Bleomycin Resistance Protein as a Binding Target: A Tutorial in Questions and Answers

This site on bleomycin resistance protein poses a mixed chemical problem. Its strands and loops bring greasy and aromatic side chains close to both acids and bases, and some loop backbone is open to hydrogen bonding. A binder has to cover the greasy parts while giving each charge a suitable partner.

Target sequence: MPKIPVWHKFEPPCRHWLSPPAPGYARHMVNTVKFAQIAPVFPVVDLERSISHYEALGFEVAKYDGDEDYAYAKLGAVRIHLWQAPGIDPETNFSAAFIEVDDADARALQWKAVSDNAEIRCPTGMPVDTEYGLREGAHVDPDGNLMRFAHKLT

The starting binder is a 72-residue minibinder that lays its third helix across the site, with help from nearby loops and its fourth helix.

Starting binder sequence: MPLSERELDRLRVLAEERYLDQVQRMARESGLGSSSPPVQEMIYRLALRLSPDFPGSEFADVVAALREIVDE

Predicted structure:
Amino acid sequence: MPKIPVWHKFEPPCRHWLSPPAPGYARHMVNTVKFAQIAPVFPVVDLERSISHYEALGFEVAKYDGDEDYAYAKLGAVRIHLWQAPGIDPETNFSAAFIEVDDADARALQWKAVSDNAEIRCPTGMPVDTEYGLREGAHVDPDGNLMRFAHKLT
Amino acid sequence: MPLSERELDRLRVLAEERYLDQVQRMARESGLGSSSPPVQEMIYRLALRLSPDFPGSEFADVVAALREIVDE
């Protein structure tokens, strides 16, 4: 399947054609329907600030080419959407994403360097071992959006 | 460095100014205390917000202290 060059549009990136249905068409269609991606949609007070922040974290970020203040961020398999919501309070924004990574310590070091140099508070916590079998770090962006990132304990 | 008794008292006050009561309620209702994944998420948010107020301690120390407070 060719890569979808649609980072500048708010459309699904996958254009898979489902197999034609066999007898029992509705059931056959359901059996071939697959999810492609998921992207949390994070509210942000200032989209340009957030674009810079997510670029500093290593995301490639593309703005929506329309009237709405909206952007699409990607880093490897991770997808995040950003929409400008100037009335949010970062202290009560409970938006979150959980991200499986291959190395939570390495990711945390990269993101903590961003946090430590940032002018607006966006802390990164170095990973801890959890009782549910993960080694898990966390990052909160300037708008209160939480990204938990973890790898399985060996 | 683990938090001192004075730092633990201060951490509790700062956490109570945010949503520690909600986190403690969640922990009691779950039956798993700080071992509950939703409670752990809230503990991370508190620790991330409050760790700068405790520069002699690492994030893990603040998380451990908040877990102790939540499990009281």
């Amino acid at each position: 399947m060719p890569k979808i060059p649609v980072w500048h549009k708010f459309e699904p990136p996958c254009r898979h054609w489902l197999s034609p249905p066999a007898p029992g068409y509705a059931r056959h269609m359901v059996n071939t329907v697959k999810f492609a991606q998921i992207a949390p949609v994070f509210p942000v007070v200032d989209l340009e600030r957030s674009i810079s922040h997510y670029e500093a974290l290593g995301f490639e970020v593309a703005k929506y080419d329309g009237d709405e203040d909206y952007a699409y961020a990607k880093l490897g398999a991770v997808r995040i959407h950003l929409w400008q919501a100037p009335g949010i309070d970062p202290e009560t924004n409970f938006s979150a994403a959980f991200i499986e990574v291959d190395d939570a310590d390495a990711r945390a070091l990269q993101w903590k360097a961003v946090s430590d140099n940032a002018e607006i508070r966006c802390p990164t916590g170095m990973p801890v071992d959890t009782e549910y079998g993960l080694r898990e770090g966390a990052h909160v962006d300037p708008d209160g959006n939480l990204m938990r990132f973890a790898h399985k304990l060996t | 460095m683990p938090l001192s008794e004075r730092e633990l008292d201060r951490l509790r006050v700062l956490a109570e100014e945010r949503y520690l009561d909600q986190v403690q309620r969640m922990a009691r209702e779950s039956g798993l205390g700080s071992s509950s994944p939703p409670v752990q998420e809230m503990i991370y948010r508190l620790a991330l917000r409050l760790s700068p107020d405790f520069p002699g301690s690492e994030f893990a120390d603040v998380v451990a202290a908040l877990r102790e407070i939540v499990d009281e």

In this starting design, binder Arg45 reaches the target backbone around Asn93 to Ser95, binder Glu41 pairs with target Arg148, and binder Leu48 packs on target Pro123 and Val140. Structures and binding changes alike are computed predictions, and no measurement has confirmed them. Each variant is compared with the running best, which changes only when a variant is predicted to bind better.

Q: Is the variant with Tyr19 to Gly (loop), Arg45 to His and Leu48 to Trp (both helix 3) going to bind the target worse?
A: No, far better, by prediction, and it becomes the running best. Tyr19 packed on target Phe94, and Gly19 makes no steady contact. His45 keeps its packing on Phe94 and Leu146 but holds the backbone only at Asn93. Trp48 spreads over target Pro90, Arg121, Pro123, Val140 and Gly144, where Leu48 covered a smaller patch. The larger aromatic surface may help, but the whole pose shifts and the three substitutions are not separated.

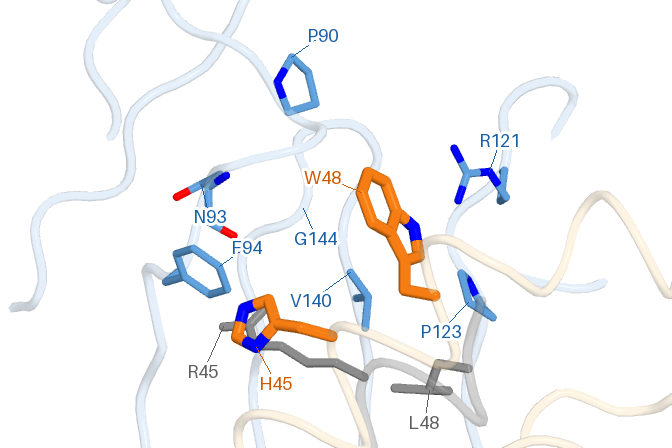
Binder substitutions Leu48 to Trp and Arg45 to His near target Pro90, Asn93, Phe94, Arg121, Pro123, Val140 and Gly144, with old side chains gray, new ones orange and target residues blue. Here and below, any dashes link polar atoms that lie close in one sampled model; some don't hold up in repeat predictions, and the text doesn't count them.

Q: True or false: the variant with Gln40 to Met and His45 to Arg, both on helix 3, binds the target less tightly than the running best does.
A: False; it is predicted to bind more tightly, and it is carried forward. Met40 packs on target Tyr132 just as Gln40 did. Arg45 regains hydrogen bonds to the backbone of target Phe94 and Ser95 while keeping Asn93. Arginine's longer, charged side chain plausibly suits this stretch of backbone, though the gain belongs to the pair.

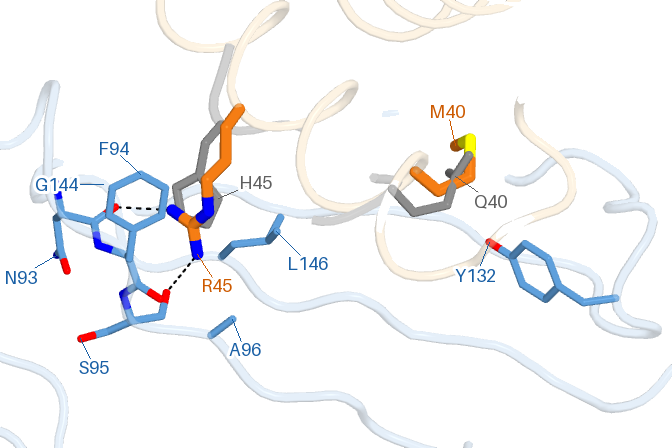
Binder substitutions His45 to Arg and Gln40 to Met near target Asn93, Phe94, Ser95, Ala96, Tyr132, Gly144 and Leu146.

Q: Would Glu41 to Trp and Arg49 to Lys on helix 3, with Arg67 to Tyr on helix 4, make the binder better?
A: Probably not; it looks worse, so the running best stays. Glu41 formed a salt bridge with target Arg148, while Trp41 packs on Phe94 and Leu146 instead. Lys49 packs on target Glu91 but loses Arg49's hydrogen bond to its backbone. Residue 67 touches the target only lightly either way. Losing the charge partner for Arg148 may hurt, but three substitutions share the result.

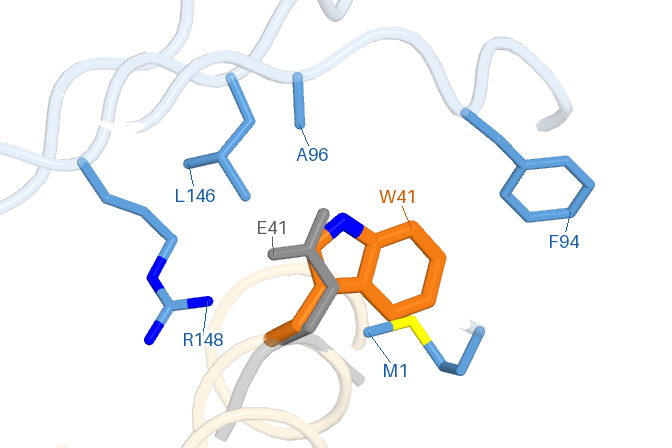
Binder substitution Glu41 to Trp near target Met1, Phe94, Ala96, Leu146 and Arg148.

Q: Is the Glu58 to Asp variant, changed in a loop, going to bind the target worse?
A: No, about equally, according to the prediction, so the running best is kept. Asp58 still forms the salt bridge with target Lys112 that Glu58 made. Both side chains are acids, which probably explains why the shorter one serves as well.

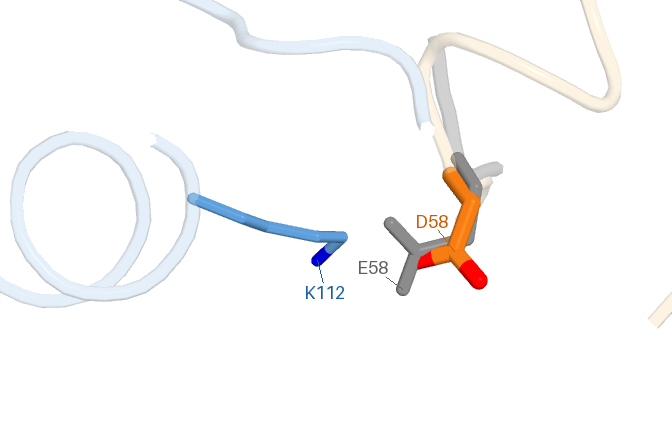
Binder substitution Glu58 to Asp near target Lys112.

Q: True or false: the Ser51 to Glu variant, changed on helix 3, binds the target less tightly than the running best does.
A: False; predicted binding is roughly equal, and the running best stays. Ser51 hydrogen-bonds to target Arg121, and Glu51 replaces that with a salt bridge. The opposite charge fits, yet some neighboring contacts disappear, including the backbone hydrogen bond from binder Pro37 to target Arg148. Those losses may offset the gain.

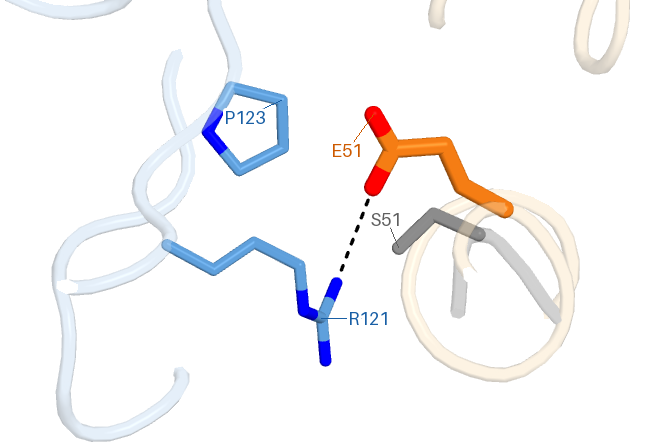
Binder substitution Ser51 to Glu near target Arg121 and Pro123.

Q: Would Phe59 to Met, on helix 4, make the binder better?
A: Probably not; it looks far worse, and the running best stands. Phe59 packs on target Pro123 and Thr124. Met59 keeps both and adds Gly125, so the contact list does not explain the fall. One possibility is that the aromatic ring matters here in a way the list misses.

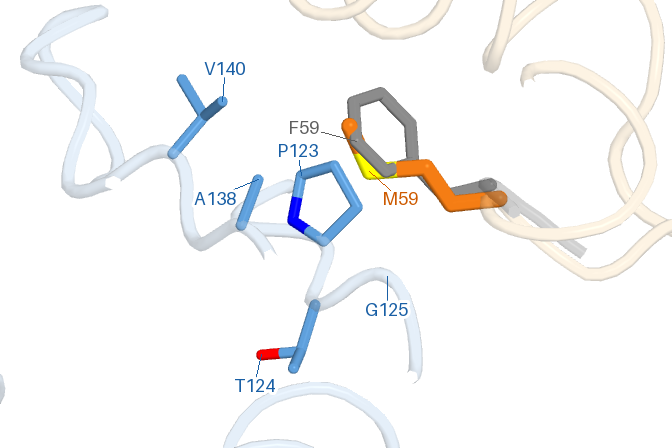
Binder substitution Phe59 to Met near target Pro123, Thr124, Gly125, Ala138 and Val140.

Q: Is the variant with Arg45 to Gln, Trp48 to Asp and Pro52 to Trp, all on helix 3, going to bind the target worse?
A: Yes, far worse, by prediction, and it is not carried forward. The model settles on no reliable docked arrangement, so the new contacts cannot be read. At stake are Arg45's backbone hydrogen bonds, Trp48's packing on target Arg121, Pro123, Val140 and Gly144, and Pro52's packing on Arg121. A small acid at 48 cannot supply the lost aromatic surface, a likely part of the trouble, but the substitutions are not separated.

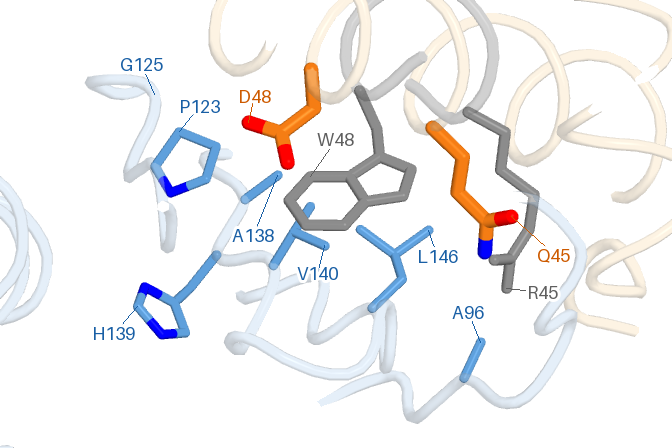
Binder substitutions Trp48 to Asp and Arg45 to Gln, laid onto the earlier design's pose, near target Ala96, Pro123, Gly125, Ala138, His139, Val140 and Leu146.

Q: True or false: the variant with Ser35 to Ile (loop) and Trp48 to Leu (helix 3) binds the target less tightly than the running best does.
A: True, it is predicted to bind less tightly, so the running best remains. Ser35 packed on target Glu131, while Ile35 makes only slight contact there. Leu48 packs on Val140 alone and loses Trp48's hydrogen bonds at target Pro90 and Arg121. Leucine's smaller surface may be one cause, with Ile35 as another candidate.

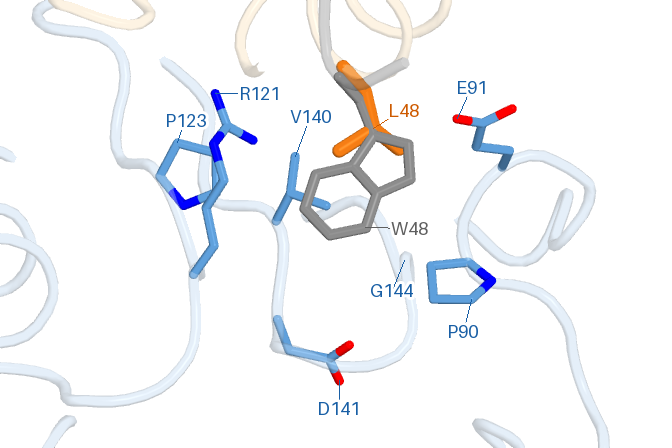
Binder substitution Trp48 to Leu near target Pro90, Glu91, Arg121, Pro123, Val140, Asp141 and Gly144.

Q: Would Met40 to Ile on helix 3 and Glu58 to Phe in its loop make the binder better?
A: Probably not; it looks far worse, and the running best is unchanged. No dependable docked pose emerges. Before the change, Met40 packs on target Tyr132 and Glu58 pairs with Lys112. Phe58 has no charge to offer that lysine, which may contribute, but the pair cannot be untangled.

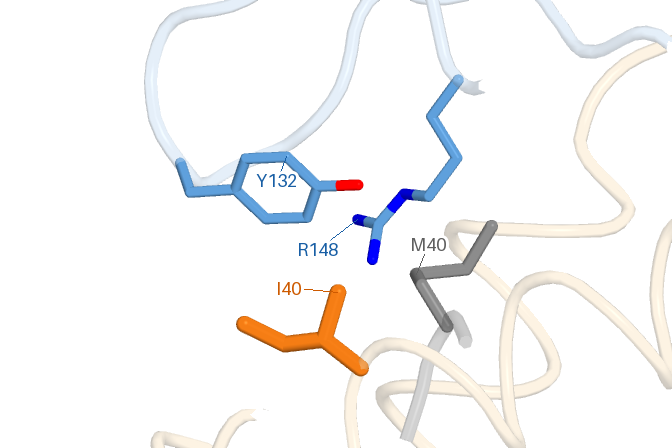
Binder substitution Met40 to Ile, laid onto the earlier design's pose, near target Tyr132 and Arg148.

Q: Is the variant with Pro37 to Arg and Pro52 to Lys, both on helix 3, going to bind the target worse?
A: Yes, far worse, the prediction says, so the running best holds. Pro37 packs on target Tyr132 and makes a backbone hydrogen bond to Arg148, while Pro52 packs on Arg121. The variant has no trustworthy pose. Both substitutions bring positive charge toward a target arginine, so repulsion is a reasonable suspicion.

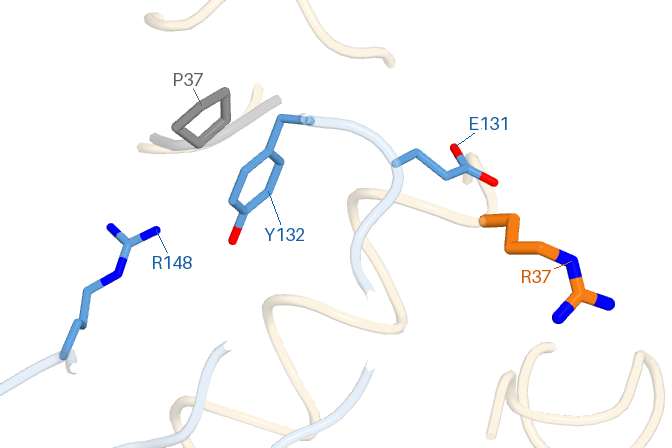
Binder substitution Pro37 to Arg, laid onto the earlier design's pose, near target Glu131, Tyr132 and Arg148.

Q: True or false: the variant with Arg45 to Ser (helix 3) and Phe59 to Trp (helix 4) binds the target less tightly than the running best does.
A: True, it is predicted to bind far less tightly, and it is set aside. Its docked position is too uncertain to read. Serine is too short to replace Arg45's reach to the backbone of target Asn93, Phe94 and Ser95, a probable loss. Whether Trp59 also hurts cannot be told from this pair.

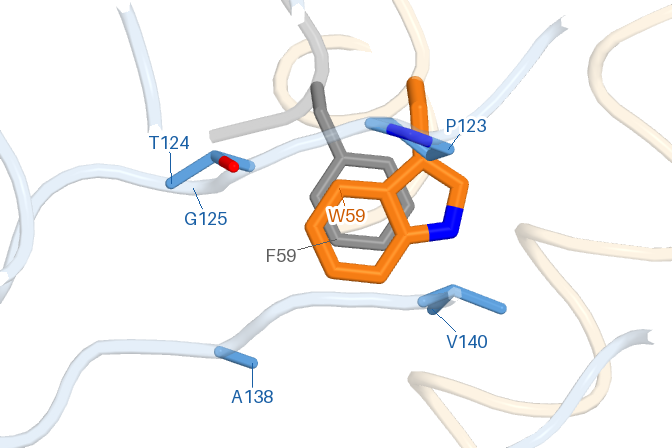
Binder substitution Phe59 to Trp near target Pro123, Thr124, Gly125, Ala138 and Val140.

Q: Would Glu41 to Lys and Arg45 to Leu on helix 3, with Arg67 to Asp on helix 4, make the binder better?
A: Probably not; it looks far worse, and the running best stays. The model gives no firm pose. Lys41 would put a positive charge where Glu41 pairs with target Arg148, and Leu45 cannot hydrogen-bond through its side chain. Asp67 also brings an acid toward target Asp129. Any of these mismatches could contribute.

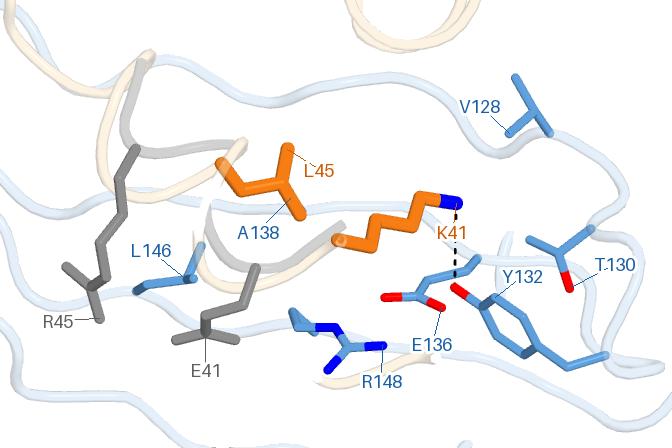
Binder substitutions Arg45 to Leu and Glu41 to Lys near target Val128, Thr130, Tyr132, Glu136, Ala138, Leu146 and Arg148.

Q: Is the Glu41 to Trp variant, with that single change on helix 3, going to bind the target worse?
A: Yes, far worse, by prediction, so the running best is retained. Trp41 packs on target Leu146 but gives up the salt bridge with Arg148. Nearby, Pro37, Arg45 and Trp48 each lose a hydrogen bond. With no other substitution to share the blame, the added greasy contact evidently does not make up for the lost charge pairing in the model.

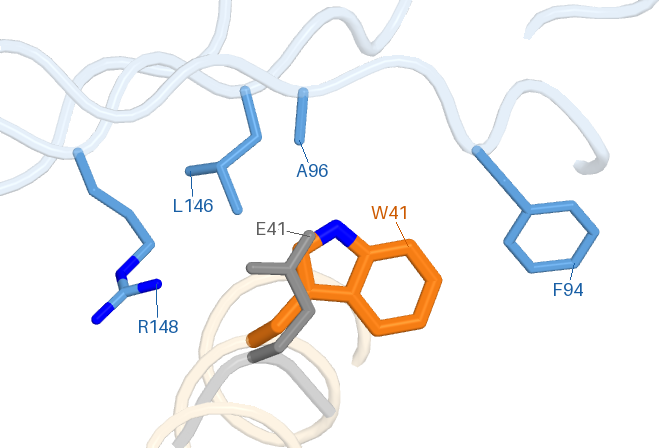
Binder substitution Glu41 to Trp near target Phe94, Ala96, Leu146 and Arg148.

Q: True or false: the Phe59 to Leu variant, changed on helix 4, binds the target less tightly than the running best does.
A: True, it is predicted to bind less tightly, and it is not adopted. Leu59 still packs on target Pro123 and Thr124 and adds Gly125, so its own contacts do not account for the drop. Leucine lacks phenylalanine's aromatic ring, which may matter. Hydrogen bonds from Pro37 and Trp48 are also lost.

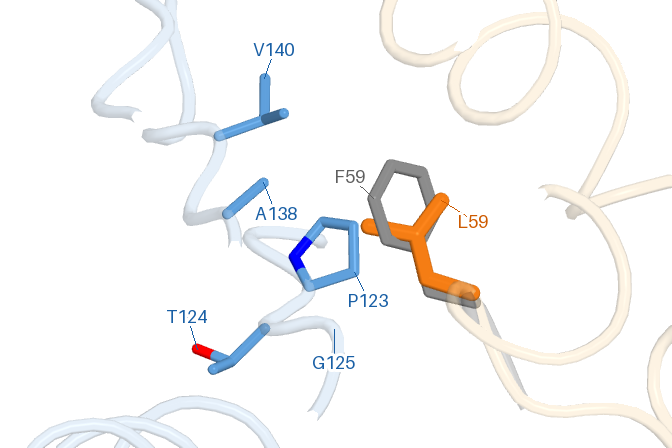
Binder substitution Phe59 to Leu near target Pro123, Thr124, Gly125, Ala138 and Val140.

Q: Would Pro37 to Gln and Arg45 to Ile on helix 3, with Glu58 to Arg in its loop, make the binder better?
A: Probably not; it looks far worse, and the running best stays in place. Again there is no pose to rely on. Ile45 cannot replace Arg45's side-chain hydrogen bonds, and Arg58 would face target Lys112 with a like charge. Both are plausible causes, and neither is isolated.

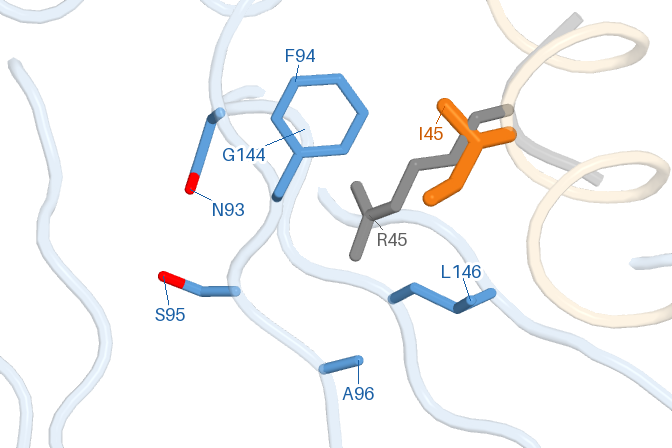
Binder substitution Arg45 to Ile near target Asn93, Phe94, Ser95, Ala96, Gly144 and Leu146.

Q: Is the Ser34 to Phe variant, changed in the loop before helix 3, going to bind the target worse?
A: No, better, by prediction, and it becomes the running best. Ser34 only grazes target Tyr132, and Phe34 only grazes Glu131, so direct contact hardly explains the gain. Elsewhere, binder Arg67 picks up a hydrogen bond to the backbone of target Asp129, which may help.

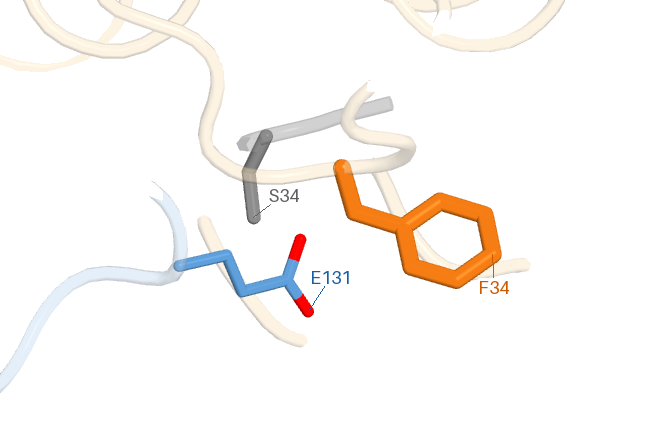
Binder substitution Ser34 to Phe near target Glu131.

Q: True or false: the variant with Gln22 to Glu (helix 2) and Trp48 to Leu (helix 3) binds the target less tightly than the running best does.
A: True, it is predicted to bind far less tightly, so the running best stays. Residue 22 has no steady target contact before or after. Leu48 keeps its packing on target Pro123 and Val140 and its backbone hydrogen bond to Arg121, but loses the packing on Arg121 and Gly144 and the side-chain hydrogen bond to Pro90. The smaller, non-aromatic side chain is the likelier cause, though not a proven one.

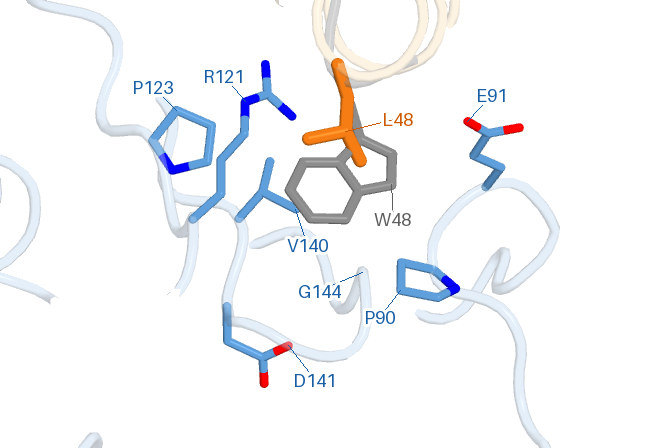
Binder substitution Trp48 to Leu near target Pro90, Glu91, Arg121, Pro123, Val140, Asp141 and Gly144.

The overall best is therefore the variant carrying Ser34 to Phe. Compared with the start, it has Gly19, Phe34, Met40 and Trp48, with Arg45 back in place, and it is predicted to bind far better.

Final binder sequence: MPLSERELDRLRVLAEERGLDQVQRMARESGLGFSSPPVMEMIYRLAWRLSPDFPGSEFADVVAALREIVDE

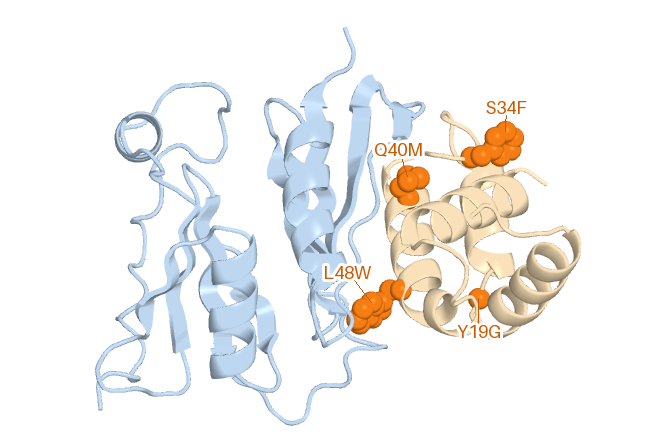
The whole final complex, with the target pale blue, the binder pale orange and the side chains that differ from the start shown as orange spheres.

What does this target want from a binder? The predictions favor a third helix that combines charge pairing, backbone hydrogen bonding and aromatic packing. Position 41 calls for an acid facing target Arg148: Trp fails there even alone, and Lys fares badly in company. Position 45 favors Arg, which reaches the backbone of target Asn93 to Ser95 and packs on Phe94 and Leu146. Gln, Ser, Leu and Ile all appear in far weaker variants, though never alone.

Position 48 favors Trp across target Arg121, Pro123, Val140 and Gly144. Leu and Asp there accompany predicted losses, always alongside other substitutions. On helix 4, position 59 favors Phe over Met or Leu, each tested singly, while Trp remains unresolved. Position 58 suits an acid opposite target Lys112, and Asp or Glu serves about equally. Position 51 accepts Ser or Glu beside target Arg121.

Keeping Pro37 and Pro52 looks prudent, as does Met40 against target Tyr132, but their replacements were only tried in combinations. Phe34 helps in the model for reasons its contacts leave unclear. Above all, the predictions advise against trading a matched charge for greasy surface at position 41, and against assuming that a preserved contact list means preserved binding.